Designing a nanobody against an S4 domain-containing protein from Francisella tularensis

The surface in question is a stretch of loops bordered by helices, rich in lysine and arginine, with a few hydrophobic side chains among them. It belongs to an S4 domain-containing protein from Francisella tularensis, and a 121-residue nanobody covers it.

Here is the target: SNRFHQNIIMHPKEAGKRIDVAINEHFEHFSRAQIQKWLKEGSITVNGRATKTKHIVLGDEEVEINIDLLPTNVLIDEDINLKINFEDDDIIVIDKPVNM

And here is the starting nanobody: QVQLVESGGRLVQTGGSLRLSCAASGDVFSIDIVGWFRQAPGKEREFVAAIDWDDGETYYADSVAGRFTISRDNAKNTVALQMNSLKPEDTAIYYCAADDEGSTFYGNGYWGQGTQVTVSS

Predicted structure:
């Protein structure tokens, strides 16, 4: 299966952003609409709970992403493809700058 | 388009209180979230508080939690920030901002002109 499992922690510099926007900045290759869908269905959790897509980041939230990806991967780049190929990996350290 | 106008900033003593107001006009139906941000000289702008335009849920930065209260008057399309127990560290220009469908405070959001709050020791 094509499982994608990642944990990230929101940084204080992200405080004030909508959670769907903040997640999208960490994973640019997913669409914001797809992230919203995953938040609504609980495939993305914030501090272990489902949350609304416009939850405002405070800068300490643990975000867990645990999704089954479709075979179609048009929006996925090489780095995301590598993560898909290692579906049992719990964490890849990705700390994207959020100051842009 | 949405226009935001802040008011209420002034000089106050440490320990004092102040109420800021933000009036929203224009296409107010598109607003999702309204927030307050602040910027002190030489520092980056920082999040202060926000309120969900639909369900009224509120959010506060740790530095102001318990001291500041954000509220909305839907009948007047205004948002207020009640600031109690003010400290010199609260000295900043306070900006009202609105996030609409698809935009962010940091991206295509709407911003007011700012209102100066100065807290004297």
């Amino acid at each position: 299966s094509n499982r994608f499992h990642q944990n990230i922690i929101m940084h204080p510099k992200e405080a004030g952003k909508r959670i769907d926007v903040a997640i999208n900045e960490h994973f640019e290759h997913f669409s914001r609409a797809q992230i919203q869908k995953w938040l609504k269905e609980g495939s993305i959790t914030v501090n272990g709970r489902a949350t609304k897509t416009k939850h405002i980041v405070l800068g300490d939230e643990e975000v867990e992403i645990n999704i089954d990806l479709l075979p179609t991967n048009v929006l996925i780049d090489e780095d995301i493809n590598l993560k898909i190929n290692f579906e049992d990996d719990d964490i890849i350290v990705i700390d994207k700058p959020v100051n842009m | 388009q949405v226009q935001l106008v802040e008011s209420g900033g002034r000089l106050v003593q440490t320990g004092g209180s102040l109420r800021l107001s933000c009036a929203a006009s224009g296409d107010v139906f598109s607003i999702d979230i309204v927030g307050w941000f602040r910027q002190a000289p030489g520092k980056e702008r920082e999040f202060v508080a926000a309120i969900d335009w639909d369900d009224g849920e509120t959010y506060y930065a740790d530095s102001v939690a318990g001291r500041f209260t954000i509220s909305r008057d839907n009948a007047k399309n205004t948002v207020a920030l009640q600031m109690n127990s003010l400290k010199p560290e609260d000295t900043a220009i306070y900006y009202c901002a609105a996030d609409d469908e698809g935009s962010t405070f940091y991206g295509n959001g709407y911003w007011g002109q700012g209102t100066q709050v100065t807290v004297s020791s």

Numbering runs sequentially along each chain, without antibody conventions. The structures are computed, and so is every effect on binding, judged from how a model rates the interface rather than from experiment.

At the outset, the nanobody's CDR1 and CDR2 loops face the target's Arg18, Lys52, Lys54, His55 and Ile56. CDR3 lies against Ala15, Gly16, Lys17 and Val21, while the nanobody's framework Phe47 rests on Ala15, Gly16 and Ile56. Throughout, mutated residues are the nanobody's and the residues they touch are the target's. Each variant is built on, and compared with, the best so far, the working design.

1. We begin in CDR1 with Asp32→Tyr. The aspartate forms salt bridges with Arg18 and Lys54. The variant is expected to be a weaker binder. Tyrosine leans on Lys54 but makes neither bridge, and the nanobody's Asp52 stops packing against that lysine. A neutral ring is probably a poor substitute for a carboxylate between two positive charges.

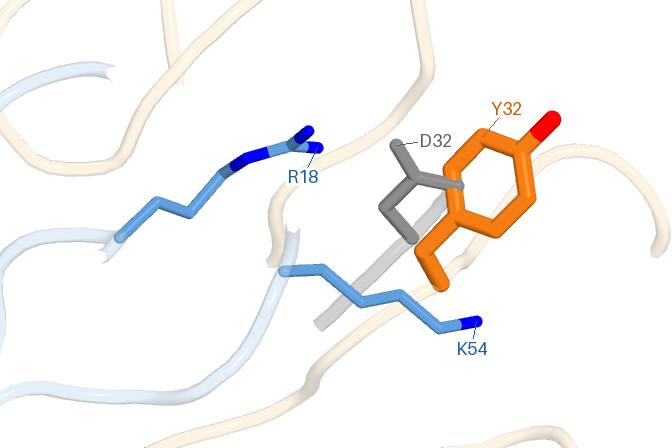
Asp32→Tyr beside Arg18 and Lys54, with the old side chain gray, the new one orange and target residues blue. Here and below, any dashes link polar atoms that lie close in one sampled model; the text goes by what most predictions agree on, which may be fewer bonds.

2. Asp32→Tyr now comes with Ser103→Trp in CDR3, where serine only grazes Arg18 and Arg32. This is a large predicted loss. Tyr32 lies against Arg18 and Lys54 and hydrogen-bonds to the lysine's backbone, Trp103 meets Gly16, and the nanobody's Glu101 reaches both arginines. But its Ile33, Asp52 and Asp54 each lose a contact with Lys54. Since tyrosine alone costs less, the bulky tryptophan seems to compound the disruption.

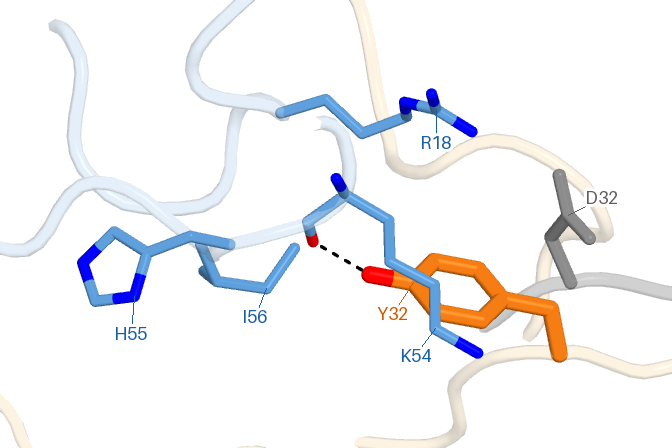
Asp32→Tyr with the target's Arg18, Lys54, His55 and Ile56.

3. In CDR2, Asp54→Tyr replaces another salt-bridge partner of Lys54. The variant scores below the working design. Tyrosine finds no lasting contact, and the nanobody's Asp52 again loses its packing on the lysine. The likely cost is a charge pair surrendered for nothing in return.

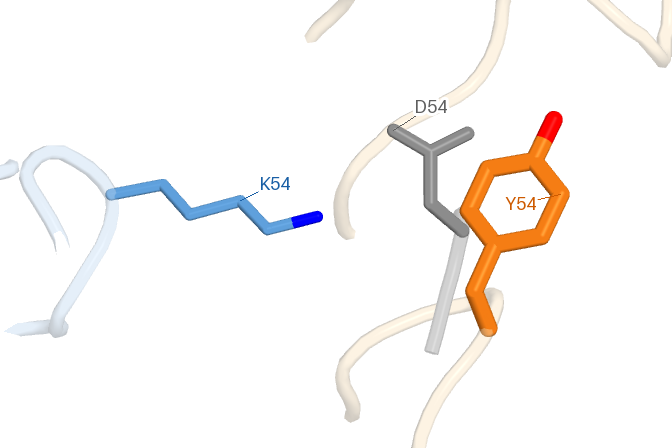
Asp54→Tyr and the target's Lys54.

4. Next come Asp32→Val, at the position bridging Arg18 and Lys54, and Tyr59→Phe, whose CDR2 ring rests on His55 and Ile56. The pair is expected to reduce affinity. Phenylalanine keeps both ring contacts, whereas valine merely brushes the two basic residues. That points toward the missing charge, although the mutations are not separated.

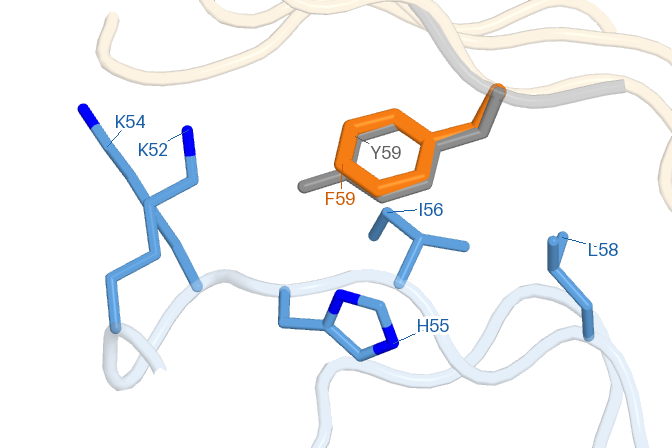
Tyr59→Phe among the target's Lys52, Lys54, His55, Ile56 and Leu58.

5. Asp54→Leu removes a bridge to Lys54, while Tyr106→Arg replaces a CDR3 ring that covers Gly16 and Lys17 and hydrogen-bonds to the Ala15 backbone. We get a predicted loss. Leucine hardly reaches Lys54, and arginine trades the tyrosine's contacts for a salt bridge with Glu25. That new pair apparently cannot pay for what the two positions give up.

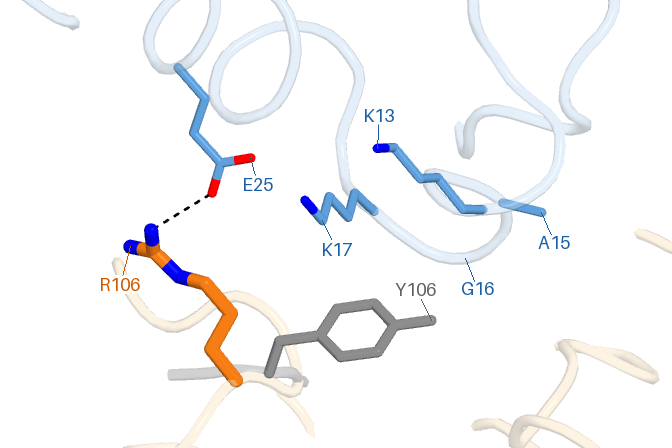
Tyr106→Arg with the target's Ala15, Gly16, Lys17 and Glu25.

6. Now consider Asp32→Arg with Tyr59→Ser, changing the partner of Arg18 and Lys54 and the ring on His55 and Ile56. The variant scores far below the working design. The model cannot place it reliably, so we have no contacts to read. Repulsion at position 32 and lost packing at 59 are both plausible causes.

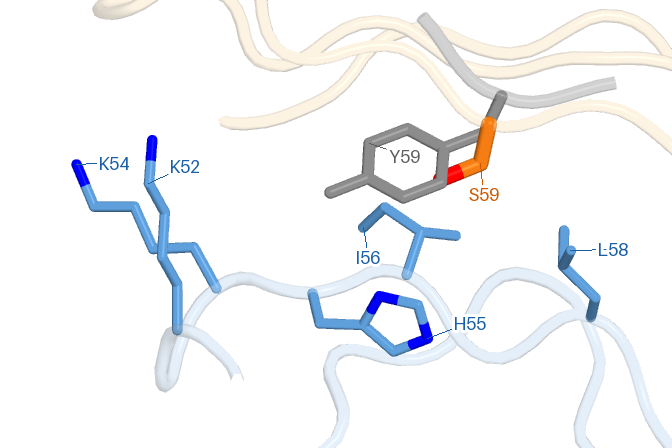
Tyr59→Ser near the target's Lys54, His55, Ile56 and Leu58.

7. Gly102→Tyr puts a large side chain in CDR3, where glycine just skims Arg32. Predicted binding is essentially unchanged. The ring makes no consistent contact, suggesting that there is room here but little to grip. The working design keeps glycine.

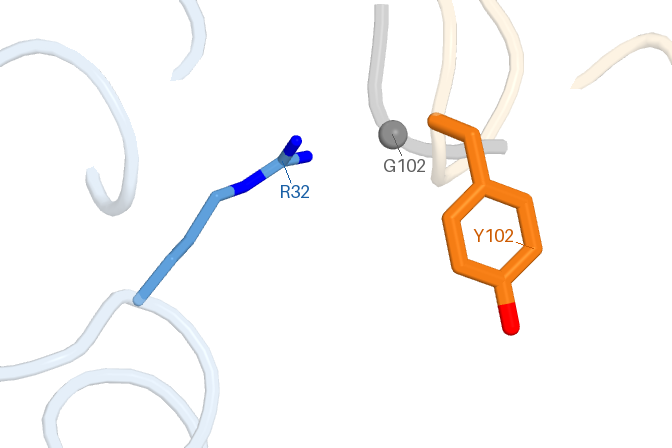
Gly102→Tyr and the target's Arg32.

8. Tyr59→Ser, at the His55 and Ile56 contact, is paired with Phe105→Gln, where the CDR3 ring lightly touches Gly16 and Ile56. The result is expected to be a much weaker binder. Serine retains only Ile56, and glutamine has no stable partner. The nanobody's Ala50 gains contact with Ile56, but its Tyr106 loses the bond to Ala15. Removing two rings probably leaves the hydrophobic patch poorly covered.

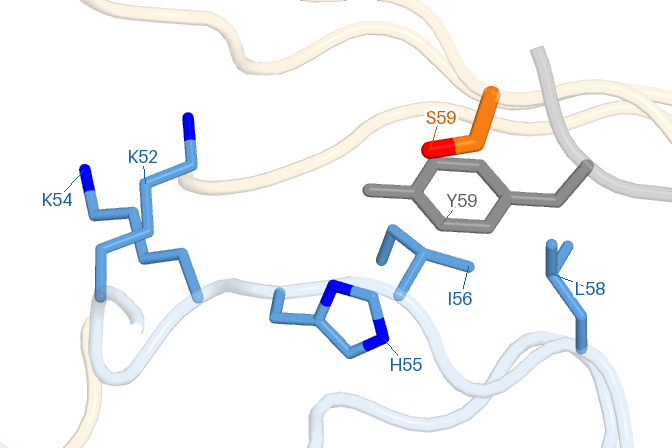
Tyr59→Ser alongside the target's His55, Ile56 and Leu58.

9. Glu101→Asp shortens, by one methylene, a CDR3 side chain with no regular target contact. This is a predicted gain, and it becomes the working design. Asp101 forms salt bridges with Arg18 and Arg32 and a hydrogen bond with Gln36, although it sits near the like-charged Asp20. Its backbone also hydrogen-bonds to Arg32, and the nanobody's Thr104 picks up Arg18. The shorter residue may let the loop settle against this helical region.

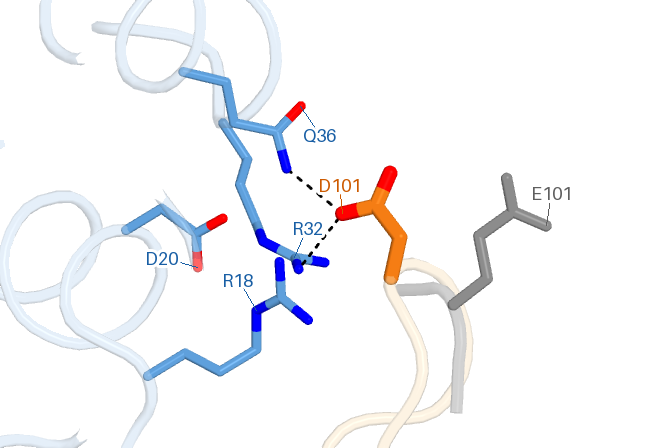
Glu101→Asp with the target's Arg18, Asp20, Arg32 and Gln36.

10. Asp52→Trp replaces the CDR2 residue bridging Lys52 and Lys54, and Tyr106→Trp enlarges the ring on Ala15, Gly16 and Lys17. Together they are expected to reduce affinity sharply. Trp52 contacts Arg18, Lys54 and Ile56, while Trp106 keeps only Lys17. The nanobody shifts, its Asp32 loses both Arg18 and Lys54, and its Asp62 approaches the target's Asp60. Added bulk seems to displace the charge network.

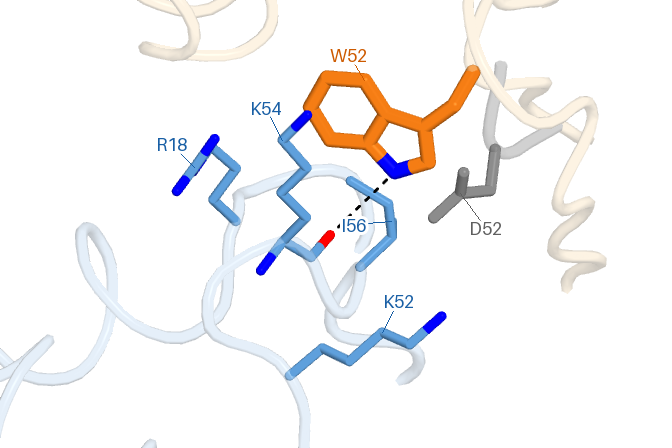
Asp52→Trp with the target's Arg18, Lys52, Lys54 and Ile56.

11. Ile33→Asn changes a CDR1 residue lying on Lys54 and Ile56, and Thr104→Pro a CDR3 residue lying on Arg18 and Val21. The variant is expected to be a stronger binder, so both are carried forward. Asparagine keeps Ile56 and hydrogen-bonds to the Lys54 backbone. Proline keeps Val21, and the nanobody's Phe105 now sits firmly on Ile56. The new bond, a stiffer loop, or both could be responsible.

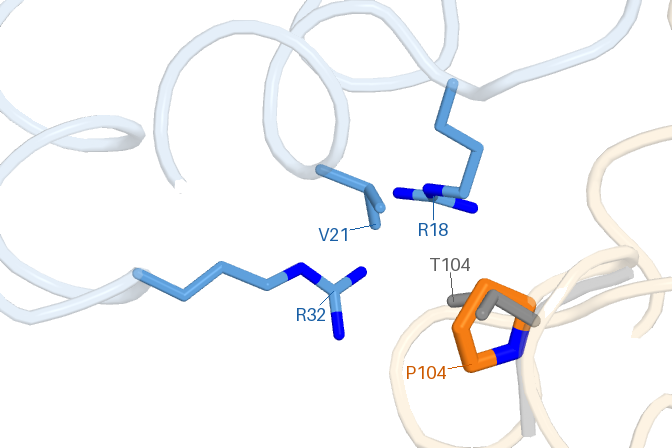
Thr104→Pro with the target's Arg18, Val21 and Arg32.

12. Asn33→Arg alters that contact with the Lys54 backbone and Ile56, while Asp55→Asn neutralizes a CDR2 partner of Lys52. The predicted loss is large, and no trustworthy binding orientation emerges. Both mutations make the nanobody more positive opposite lysines, a likely problem, though we cannot divide the blame.

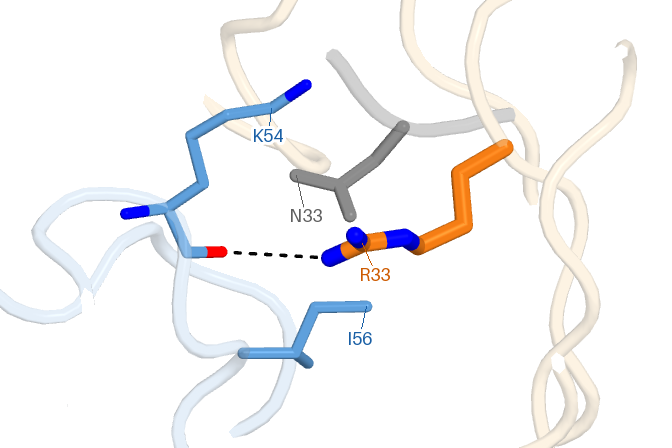
Asn33→Arg beside the target's Lys54 and Ile56.

13. Back in CDR3 we have Asp99→Glu and Asp100→Thr. Asp99 packs against Arg18 and forms a salt bridge with it, while Asp100 makes only glancing contact there. The variant scores above the working design and replaces it. Glu99 keeps the packing without the bridge, and Thr100 remains peripheral. These contacts do not explain the gain.

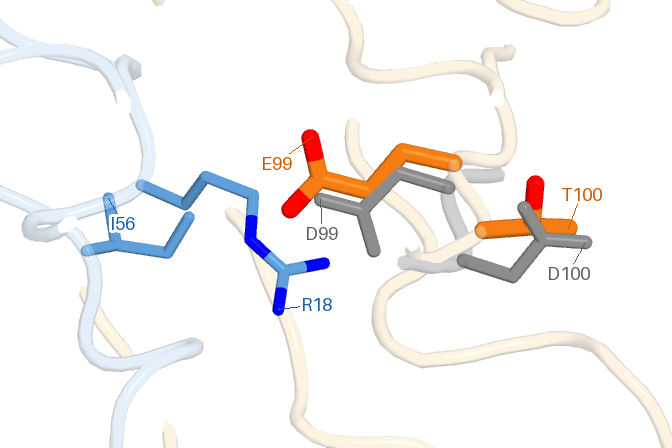
Asp99→Glu and Asp100→Thr with the target's Arg18 and Ile56.

14. Tyr106→Val shrinks the residue that bonds to the Ala15 backbone and covers Gly16 and Lys17. The variant scores about level with the working design, which keeps tyrosine. Valine holds only Lys17, so the ring and its hydrogen bond appear dispensable.

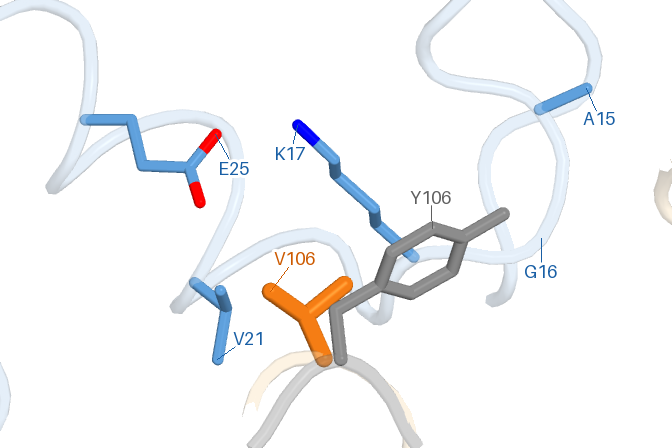
Tyr106→Val with the target's Ala15, Gly16, Lys17 and Val21.

15. Asp52→Thr removes the charge between Lys52 and Lys54, and Tyr59→Asn removes a ring that by now spans His55, Ile56 and Leu58. We expect a weaker binder. Threonine only packs on Lys54, and asparagine lets go of His55. The nanobody's Asp32 and Asp54 gain bridges to Lys54 and Lys52 respectively, while its Glu57 loses Lys52. This reshuffling seems to compensate only partly.

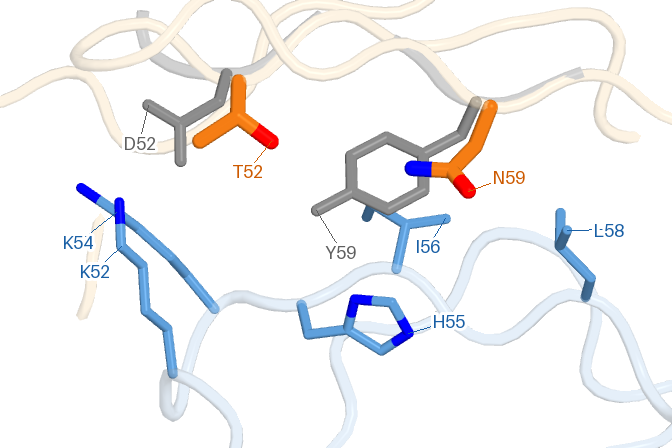
Tyr59→Asn and Asp52→Thr with the target's Lys52, Lys54, His55, Ile56 and Leu58.

16. Tyr59→Asp changes the same ring on His55, Ile56 and Leu58, together with Pro104→Ser opposite Val21. This scores well below the working design. Aspartate retains only Ile56 and serine scarcely meets Val21, though the nanobody's Thr100 gains a backbone hydrogen bond to Arg18. Small polar residues probably serve these largely nonpolar spots badly.

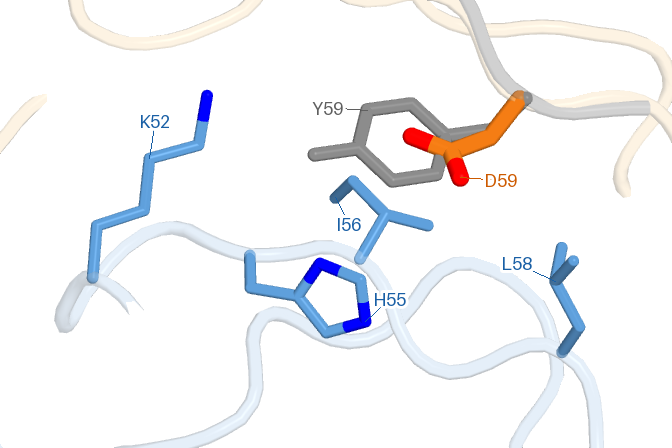
Tyr59→Asp with the target's Lys52, His55, Ile56 and Leu58.

17. Asp52→Glu lengthens the acid between Lys52 and Lys54, and Phe105→Lys replaces a ring resting on Ile56. A steep drop in affinity is predicted. Glutamate bridges only Lys52, and lysine finds no steady partner. The nanobody moves, its Glu44 pairing with Lys13, its Asn33 losing the Lys54 backbone and its Phe47 leaving Ile56. Either the longer reach or the new positive charge could be unseating it.

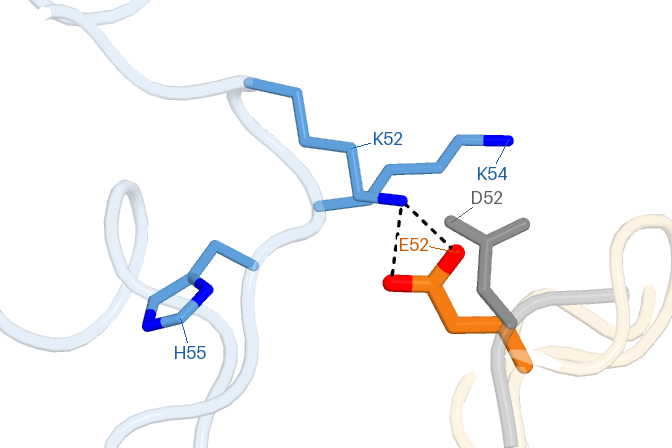
Asp52→Glu near the target's Lys52, Lys54 and His55.

18. Asp101→Pro replaces the side chain that engages Arg18, Arg32 and Gln36 and lies near Asp20. Predicted affinity holds about steady, and aspartate stays. Proline preserves only the backbone hydrogen bond to Arg32. Loop shape may therefore matter more than the salt bridges, or relief from Asp20 may offset their loss.

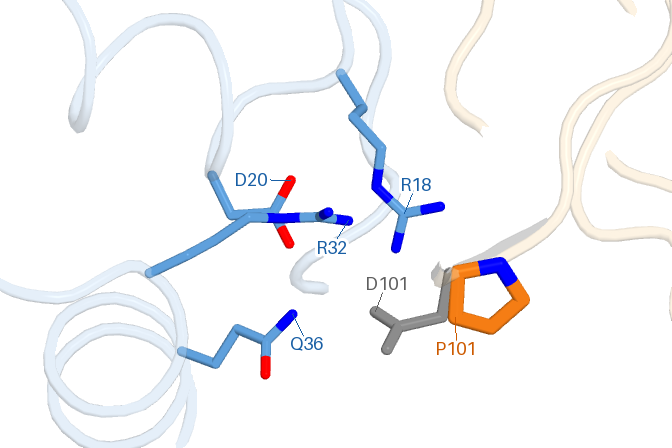
Asp101→Pro with the target's Arg18, Asp20, Arg32 and Gln36.

The best design overall is variant 13, carrying Ile33→Asn, Asp99→Glu, Asp100→Thr, Glu101→Asp and Thr104→Pro. It scores far above the starting nanobody, and its interface is modelled with confidence.

Its sequence is: QVQLVESGGRLVQTGGSLRLSCAASGDVFSIDNVGWFRQAPGKEREFVAAIDWDDGETYYADSVAGRFTISRDNAKNTVALQMNSLKPEDTAIYYCAAETDGSPFYGNGYWGQGTQVTVSS

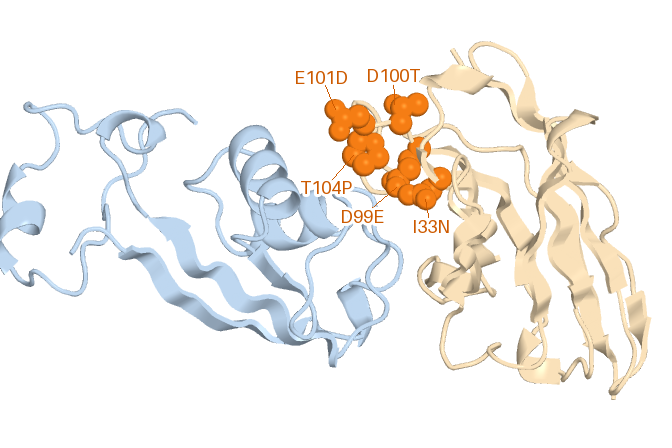
The final complex, with the target pale blue, the nanobody pale orange and side chains that differ from the start as orange spheres.

So what does this target want? The predictions favor acids facing its Arg18, Lys52 and Lys54, supplied by the nanobody's Asp32, Asp52, Asp54, Asp55 and Glu57. Single mutations support this at positions 32 and 54, while the others rest on paired changes or contacts alone. They also favor aromatic cover for the target's Ile56 and its neighbors, from nanobody positions 47, 59 and 105.

The preferred combination adds Asn33 for the target's Lys54 backbone, Pro104 against its Val21, and Glu99 with Thr100 near its Arg18. At nanobody position 101, aspartate or proline does equally well, each with a backbone bond to the target's Arg32. Position 102 tolerates tyrosine, and 106 tolerates valine.

The predictions argue against positive charges opposite the basic residues, bulky rings in place of the nanobody's interface aspartates, and small polar side chains over the hydrophobic patch. They also caution us that an extra salt bridge on paper does not guarantee a better design.